Side-chain replacements in a minibinder against a plasmid stabilization protein

The starting design was a 91-residue helical minibinder that lay against its target, a plasmid stabilization system protein from the Chryseobacterium group, mainly through its first and third helices. All structures and binding effects described here were computed, not measured.

Target sequence: MGCKAIISPVAKFNVREAVAYYKKVASLKVAQNFVKDYELTLQTILRSPFFQIYYKDFRGLPFKKYPYVIFYQIDEEQKLIYVKGVFHGRQNTSKRPV

Starting design: MSEAERILLSALSMLEFLEEILRAAGDKHPNIREARRAYERLERTFLERSRRILEEAGGKETEEVIEKLQEELDKARVAFWAIIGLIRKAQ

Backbone model:
């Protein structure tokens, strides 16, 4: 299924905040690698969107390297993926090596 | 936007997502009712403690104030995933 992404204002804010966080506590390179992990995770969803259902039509896919999850919904009729949020996991990232 | 505002908005974004998914879930399942109660406690506690931190600082955003707000955000993250866990068990 060739889907297109619609990124919600909340999800855009979540990604921007994560980037600012990694720039501040680590480096520009760590923040750039976060963006790469986000983009690869989103591309995985767009290629094959039927990952873990969390509840009803809310699905999630974790990043490979960073402790974040993309939450999204699918509109199969329109071939759209609505990215609803990008949230940090339970781990305390201020002490995590990246 | 200030760093305090960024921390507050990060927590509020988690609350907004939880509210949306809980609204879709209703309240018939015991785990959903427990999740809703936990959500309400999270919302109240975060807002009350964050307000107190900022009031006691007199509007100053010192490094100490930011660290206290960050601690509250970290607690909210733990609660967020606990609530998600309850919701997942209800399906």
């Amino acid at each position: 299924m060739g889907c297109k992404a619609i990124i919600s204002p909340v999800a855009k804010f979540n990604v921007r905040e994560a980037v600012a966080y990694y720039k501040k506590v680590a480096s520009l390179k760590v923040a750039q690698n976060f963006v790469k992990d986000y983009e690869l995770t989103l591309q995985t969803i767009l290629r094959s969107p039927f990952f873990q259902i969390y509840y009803k039509d809310f699905r999630g896919l974790p990043f490979k390297k960073y402790p974040y999850v993309i939450f999204y919904q699918i509109d199969e009729e329109q071939k759209l993926i609505y990215v609803k949020g990008v949230f940090h996991g339970r781990q305390n990232t201020s002490k995590r090596p990246v | 936007m200030s760093e305090a505002e960024r921390i507050l908005l990060s927590a509020l974004s988690m609350l907004e997502f939880l509210e949306e998914i809980l609204r879709a879930a209703g309240d018939k399942h015991p785990n959903i009712r427990e999740a809703r109660r936990a959500y309400e406690r999270l919302e109240r506690t975060f807002l009350e403690r964050s307000r107190r931190i900022l009031e006691e600082a007199g509007g100053k955003e010192t490094e100490e104030v930011i660290e206290k707000l960050q601690e509250e955000l970290d607690k909210a993250r733990v609660a967020f995933w606990a609530i998600i866990g309850l919701i997942r068990k209800a399906q």

On binder helix 1, F17 sat among target F58, F71, K84 and F87, while I21 rested on target Y55 and F58. Binder E3, R6 and E20 formed salt bridges with target K24, E17 and K84, respectively. On helix 3, W81 lay against target V69, F71 and the stretch from H88 to R90, and the binder's C-terminal residues covered the target loop bearing Y54 and Y55. Each step altered the template, meaning the best design up to that point, and was judged against it.

1. F17Y in helix 1 was predicted to impair binding. The phenylalanine had nestled among target F58, F71, K84 and F87, and with tyrosine no reliable pose emerged. This largely nonpolar site may have offered neither room nor a partner for the hydroxyl.

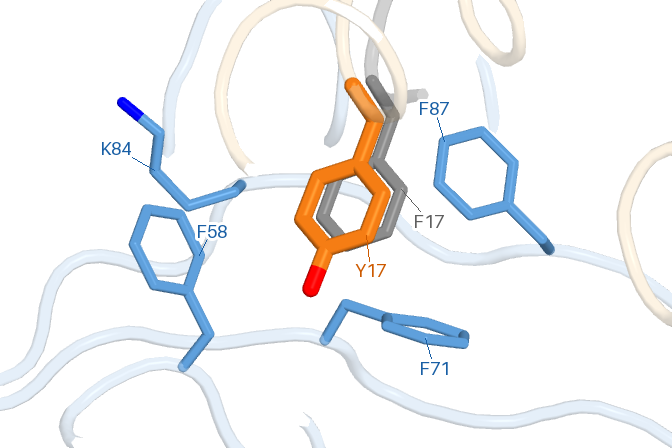
F17Y with target F58, F71, K84 and F87; in the close-ups, the old side chain is gray, the new one orange and the target's residues blue. Throughout, dashed lines are the polar contacts of just the one model drawn; only those that persist from model to model count as bonds in the text.

2. R88K in helix 3 left predicted binding about the same. Lysine kept arginine's contact with target Y54 and also reached target Q52, while binder Q91 lost its hydrogen bond to the target Y54 backbone. The two long, positive side chains seemed interchangeable here, and arginine stayed.

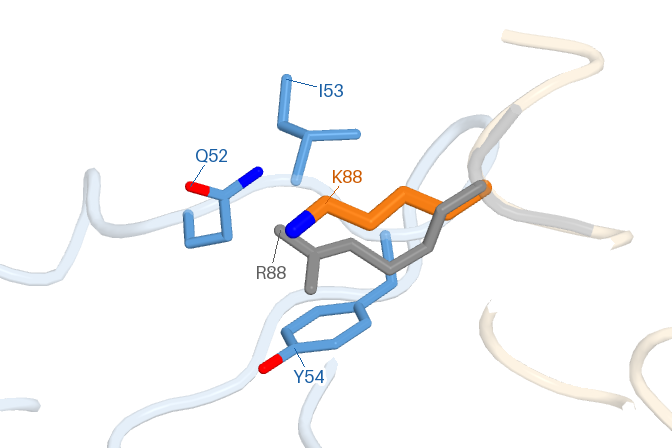
R88K beside target Q52, I53 and Y54.

3. With R77K in helix 3, the modelled interaction got weaker. Arginine had lain against target H88, whereas lysine found no lasting contact. Positive charge alone was apparently not enough at this position.

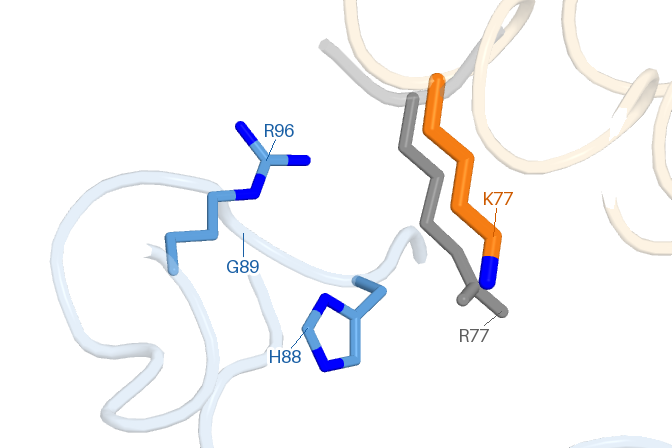
R77K with target H88, G89 and R96.

4. R77I made no appreciable difference to predicted binding and was not adopted. Isoleucine preserved the packing on target H88, and binder F80 gained a contact with target F71. Together with step 3, this suggested that covering the histidine mattered more than carrying a charge.

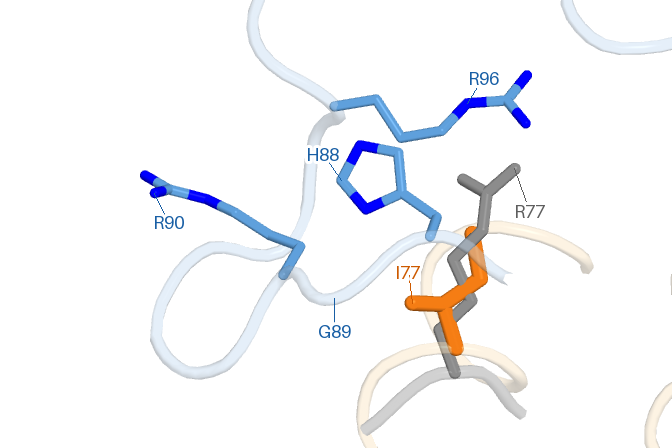
R77I near target H88, G89, R90 and R96.

5. I21Q in helix 1 was strongly disfavored by the calculation. Isoleucine had rested against the rings of target Y55 and F58, and the glutamine variant could not be placed with confidence. A polar amide was probably a poor substitute for branched hydrocarbon on that aromatic surface.

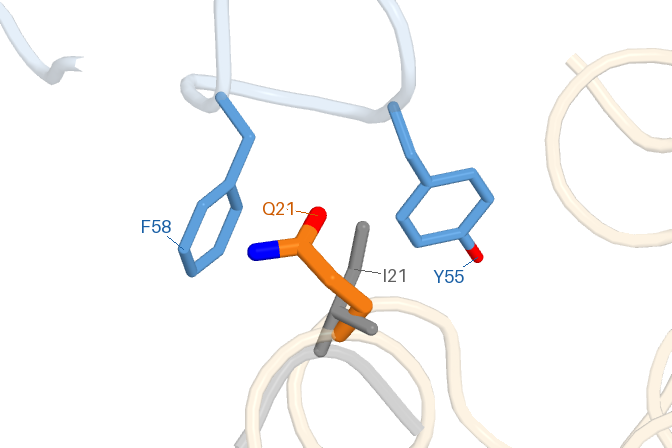
I21Q, laid onto the earlier design's pose, with target Y55 and F58.

6. S13A in helix 1 was predicted to weaken binding. Serine had hydrogen-bonded to target N14, while alanine, lacking the hydroxyl, lay against target F13 instead. The small nonpolar contact apparently did not repay the lost bond.

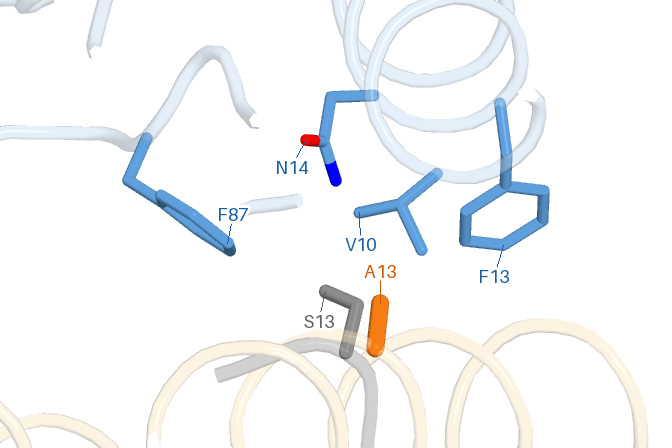
S13A among target V10, F13, N14 and F87.

7. The combination of E16S, E20A and Q91I was disfavored by the calculation. In helix 1, position 16 lost its marginal contact with target V10, and A20 gave up the salt bridge to target K84 and only grazed target F58. At the C-terminus, I91 still met target Y55 but lacked glutamine's hydrogen bonds to the backbone of target I53 and Y54. Binder R88 gained a contact with target Q52. The lost polar bonds were a plausible cause, though no single replacement could be blamed.

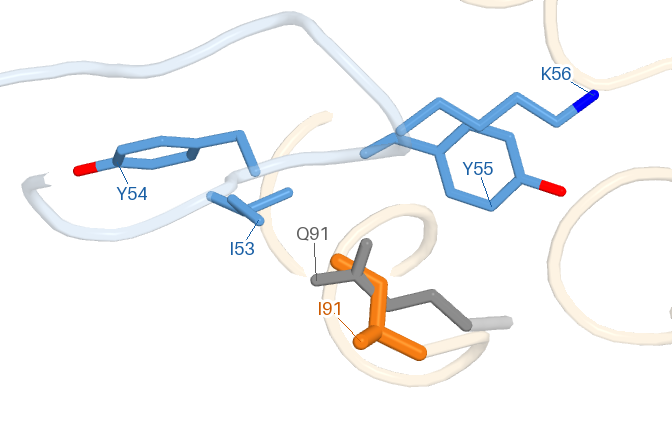
Q91I beside target I53, Y54, Y55 and K56.

8. After I84V in helix 3, the modelled interaction was essentially unchanged. Valine, one carbon smaller, still packed against target Y54, although binder Q91 lost its hydrogen bond to that residue's backbone. Either branched side chain seemed adequate, and the template kept isoleucine.

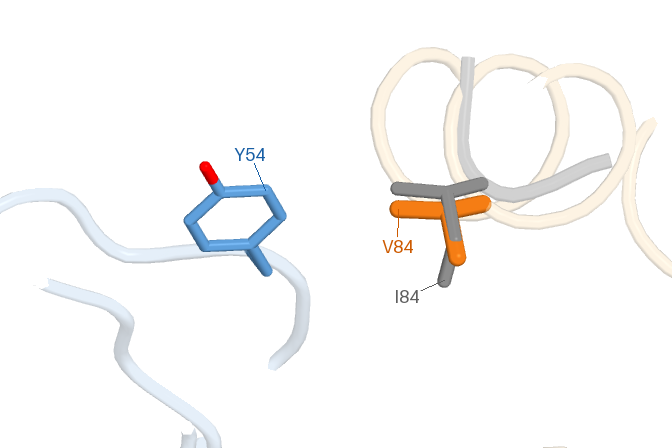
I84V against target Y54.

9. Together, L9W, S13W and I87M were predicted to impair binding. In helix 1, W9 kept leucine's contact with target F13, and W13 exchanged the hydrogen bond to target N14 for packing on target V10 and F13. In helix 3, M87 stayed on target Y55. Binder F80 also reached target F71, and binder Q91 bonded to the target K56 backbone. Extra contacts thus brought no net benefit. The loss of serine's bond echoed step 6, but its share was not isolated.

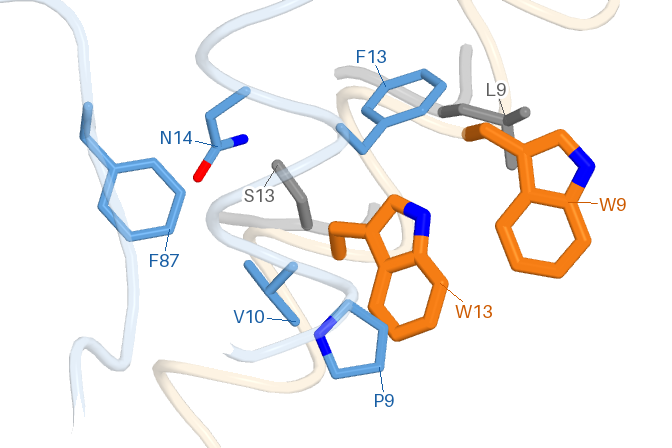
S13W and L9W with target P9, V10, F13, N14 and F87.

10. M14F in helix 1 was neither favored nor disfavored by the calculation, so methionine remained. The ring kept the contact with target F87 and extended to target V98. Elsewhere, binder S10 met target V98, binder E16 settled against target V10, and binder R77 hydrogen-bonded to the target R96 backbone. An aromatic ring evidently fitted, but these additions yielded no clear predicted gain.

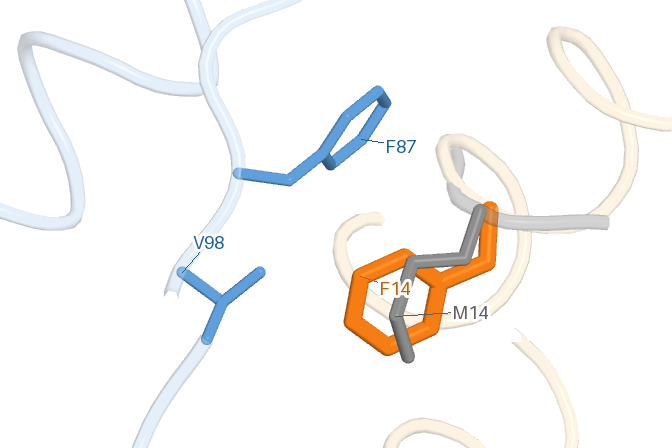
M14F with target F87 and V98.

11. Q70R in helix 3 was predicted to improve binding and entered the template. Glutamine had made no persistent contact with the target, and arginine lay near target K24, where like charges would ordinarily repel. The contacts did not explain this result.

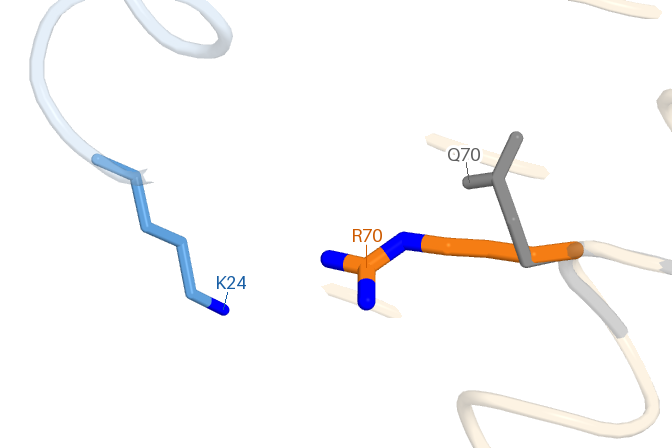
Q70R near target K24.

12. With M14Y, F80W and R88M, the modelled interaction got much stronger, and all three were carried forward. Y14 kept the packing on target F87 and added a hydrogen bond to the target H88 backbone, something the phenylalanine of step 10 could not offer. In helix 3, W80 spanned target F71 and F87, where the template's phenylalanine had met only F87. M88 replaced arginine on target Y54 with a flexible, uncharged chain. Each change was chemically plausible, but this step could not divide the credit.

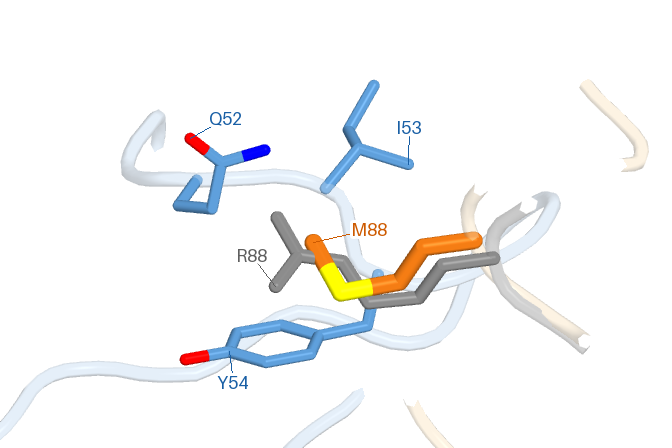
R88M beside target Q52, I53 and Y54.

13. The reversal M88R was disfavored by the calculation. Arginine still lay on target Y54 and added target Q52, yet methionine fared better. This isolated a contribution from M88, perhaps because a nonpolar chain covered the tyrosine ring without the cost of partly shielding a charge from water.

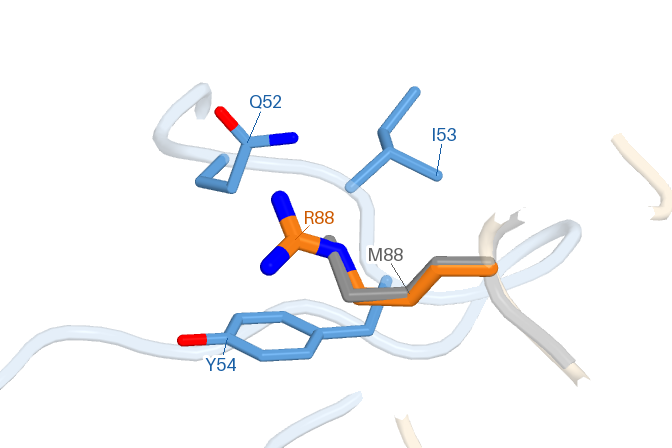
M88R with target Q52, I53 and Y54.

14. Restoring phenylalanine through W80F was predicted to impair binding severely. The smaller ring held on to target F87 but lost target F71, and binder Y14 lost its hydrogen bond to the target H88 backbone. Tryptophan probably both filled this space and helped position Y14. Merely reaching F71 seemed insufficient, since F80 had done so in steps 4 and 9 without an overall gain.

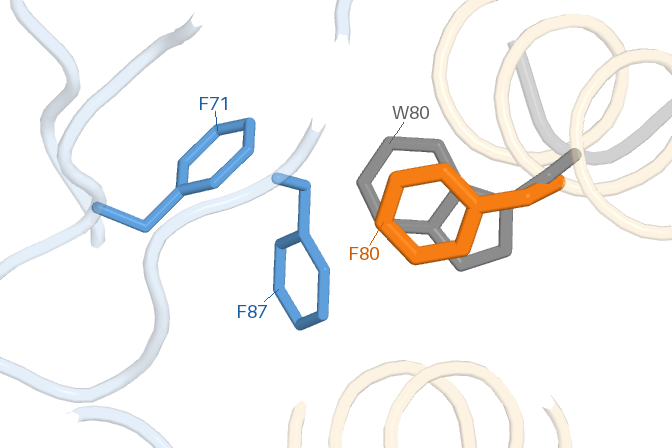
W80F against target F71 and F87.

15. M88V made the modelled interaction much weaker. Valine still touched target Y54, as methionine had, but binder I84 lost its contact with that ring. Being nonpolar was therefore not enough. Valine fell further than arginine had, suggesting that position 88 also needed a long, flexible side chain to keep the surrounding packing intact.

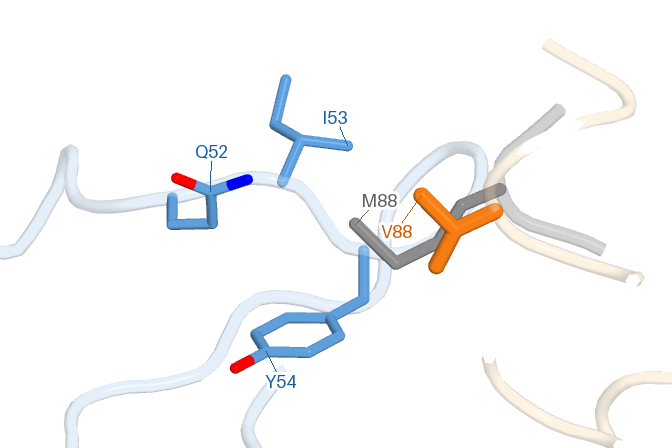
M88V next to target Q52, I53 and Y54.

16. F17R, R77K and W80Y together were heavily disfavored by the calculation. No dependable pose was found, so the new contacts could not be read. The replacements put a charge where F17 had packed among aromatic rings and target K84, repeated the lysine of step 3 at the position facing target H88, and shrank the ring that had spanned target F71 and F87. Any of them could have contributed.

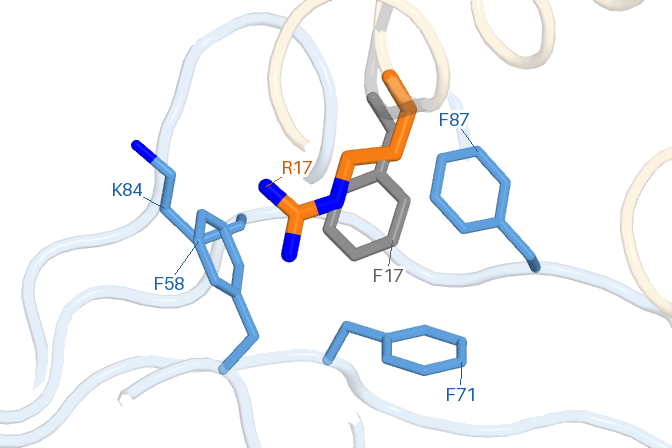
F17R, laid onto the earlier design's pose, with target F58, F71, K84 and F87.

17. E16M left predicted binding about where it was, and glutamate was retained. Both side chains only brushed target V10. At this edge of the interface, exchanging a charge for a nonpolar chain seemed to matter little.

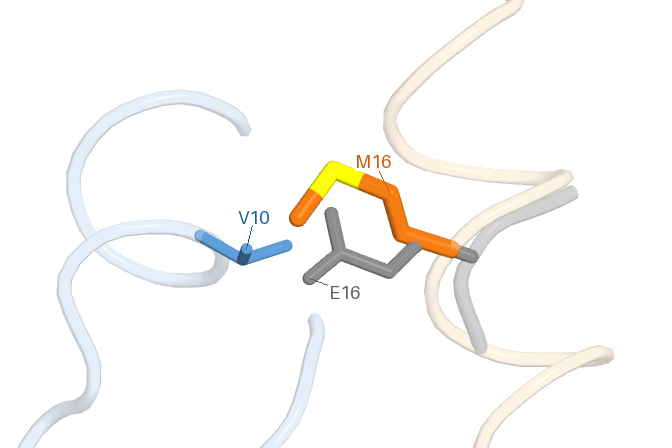
E16M near target V10.

18. Combining Y14M, E16Y and R77I was predicted to impair binding greatly. M14 kept target F87 but lost the hydrogen bond to the target H88 backbone, Y16 made no stable contact, and I77 remained on target H88. Farther away, binder I21 and I32 left target Y55 while binder H29 moved against it. R77I had been neutral on an earlier template, which made the loss of Y14 a reasonable suspect, though an unproven one.

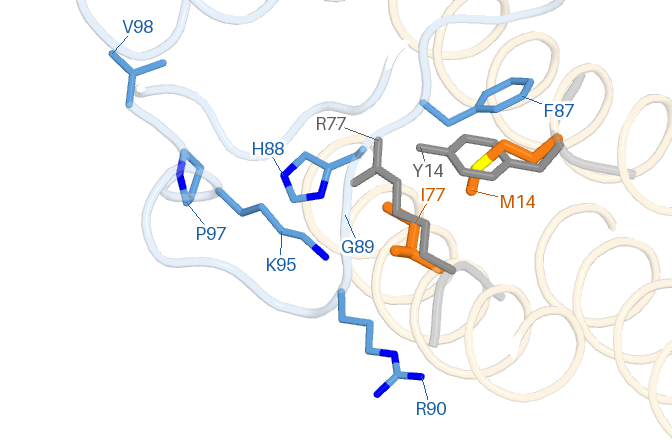
R77I and Y14M with target F87, H88, G89, R90, K95, P97 and V98.

19. D74I in helix 3 was favored by the calculation and joined the template. Aspartate had only grazed target P97, whereas isoleucine lightly touched target K95, P97 and V98. A nonpolar side chain may have suited the proline and valine of the target's tail better, although such faint contacts left the explanation tentative.

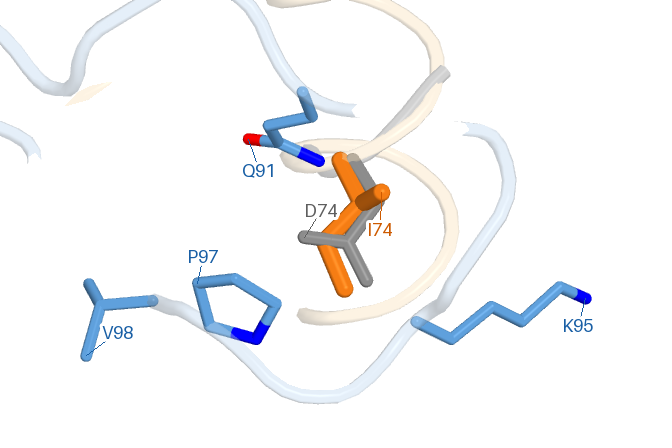
D74I with target Q91, K95, P97 and V98.

The best design overall came from step 19 and carried M14Y, Q70R, D74I, F80W and R88M. It was predicted to bind far more strongly than the starting design, with a confidently modelled interface.

Final design: MSEAERILLSALSYLEFLEEILRAAGDKHPNIREARRAYERLERTFLERSRRILEEAGGKETEEVIEKLREELIKARVAWWAIIGLIMKAQ

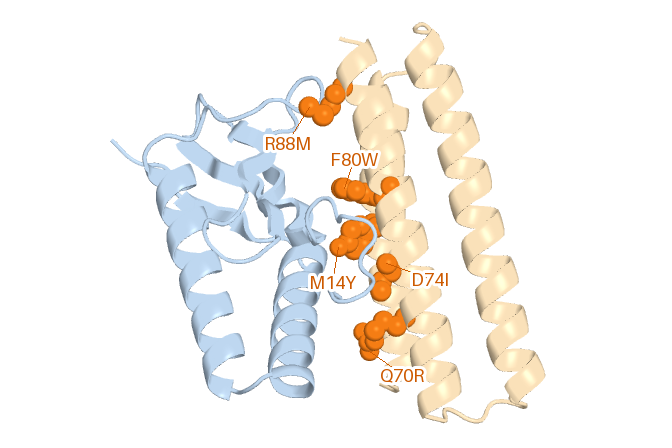
The whole final complex, with the target pale blue, the binder pale orange and the side chains that differ from the start as orange spheres.

Against this target, the predictions favored close packing on the aromatic surface formed by target Y54, Y55, F58, F71 and F87. On the binder, that meant phenylalanine at 17, isoleucine at 21, tryptophan at 80 and methionine at 88, with isoleucine or valine at 84. Binder W81 made extensive contacts but was never varied. Position 77 did best with a residue that stayed on target H88, arginine or, on the starting design, isoleucine. Isoleucine at 74 and arginine at 70 were also preferred, the latter for no evident reason.

The predictions also favored keeping polar groups that had partners, most clearly binder S13 with target N14. Support for binder Y14 bonding to the target H88 backbone, E20 pairing with target K84 and Q91 bonding to the target loop around Y54 came only from combined replacements. They argued against adding polarity at binder positions 17 and 21, lysine at 77, a smaller ring at 80, and a charged or short side chain at 88. Additional contacts alone were no dependable guide to stronger predicted binding.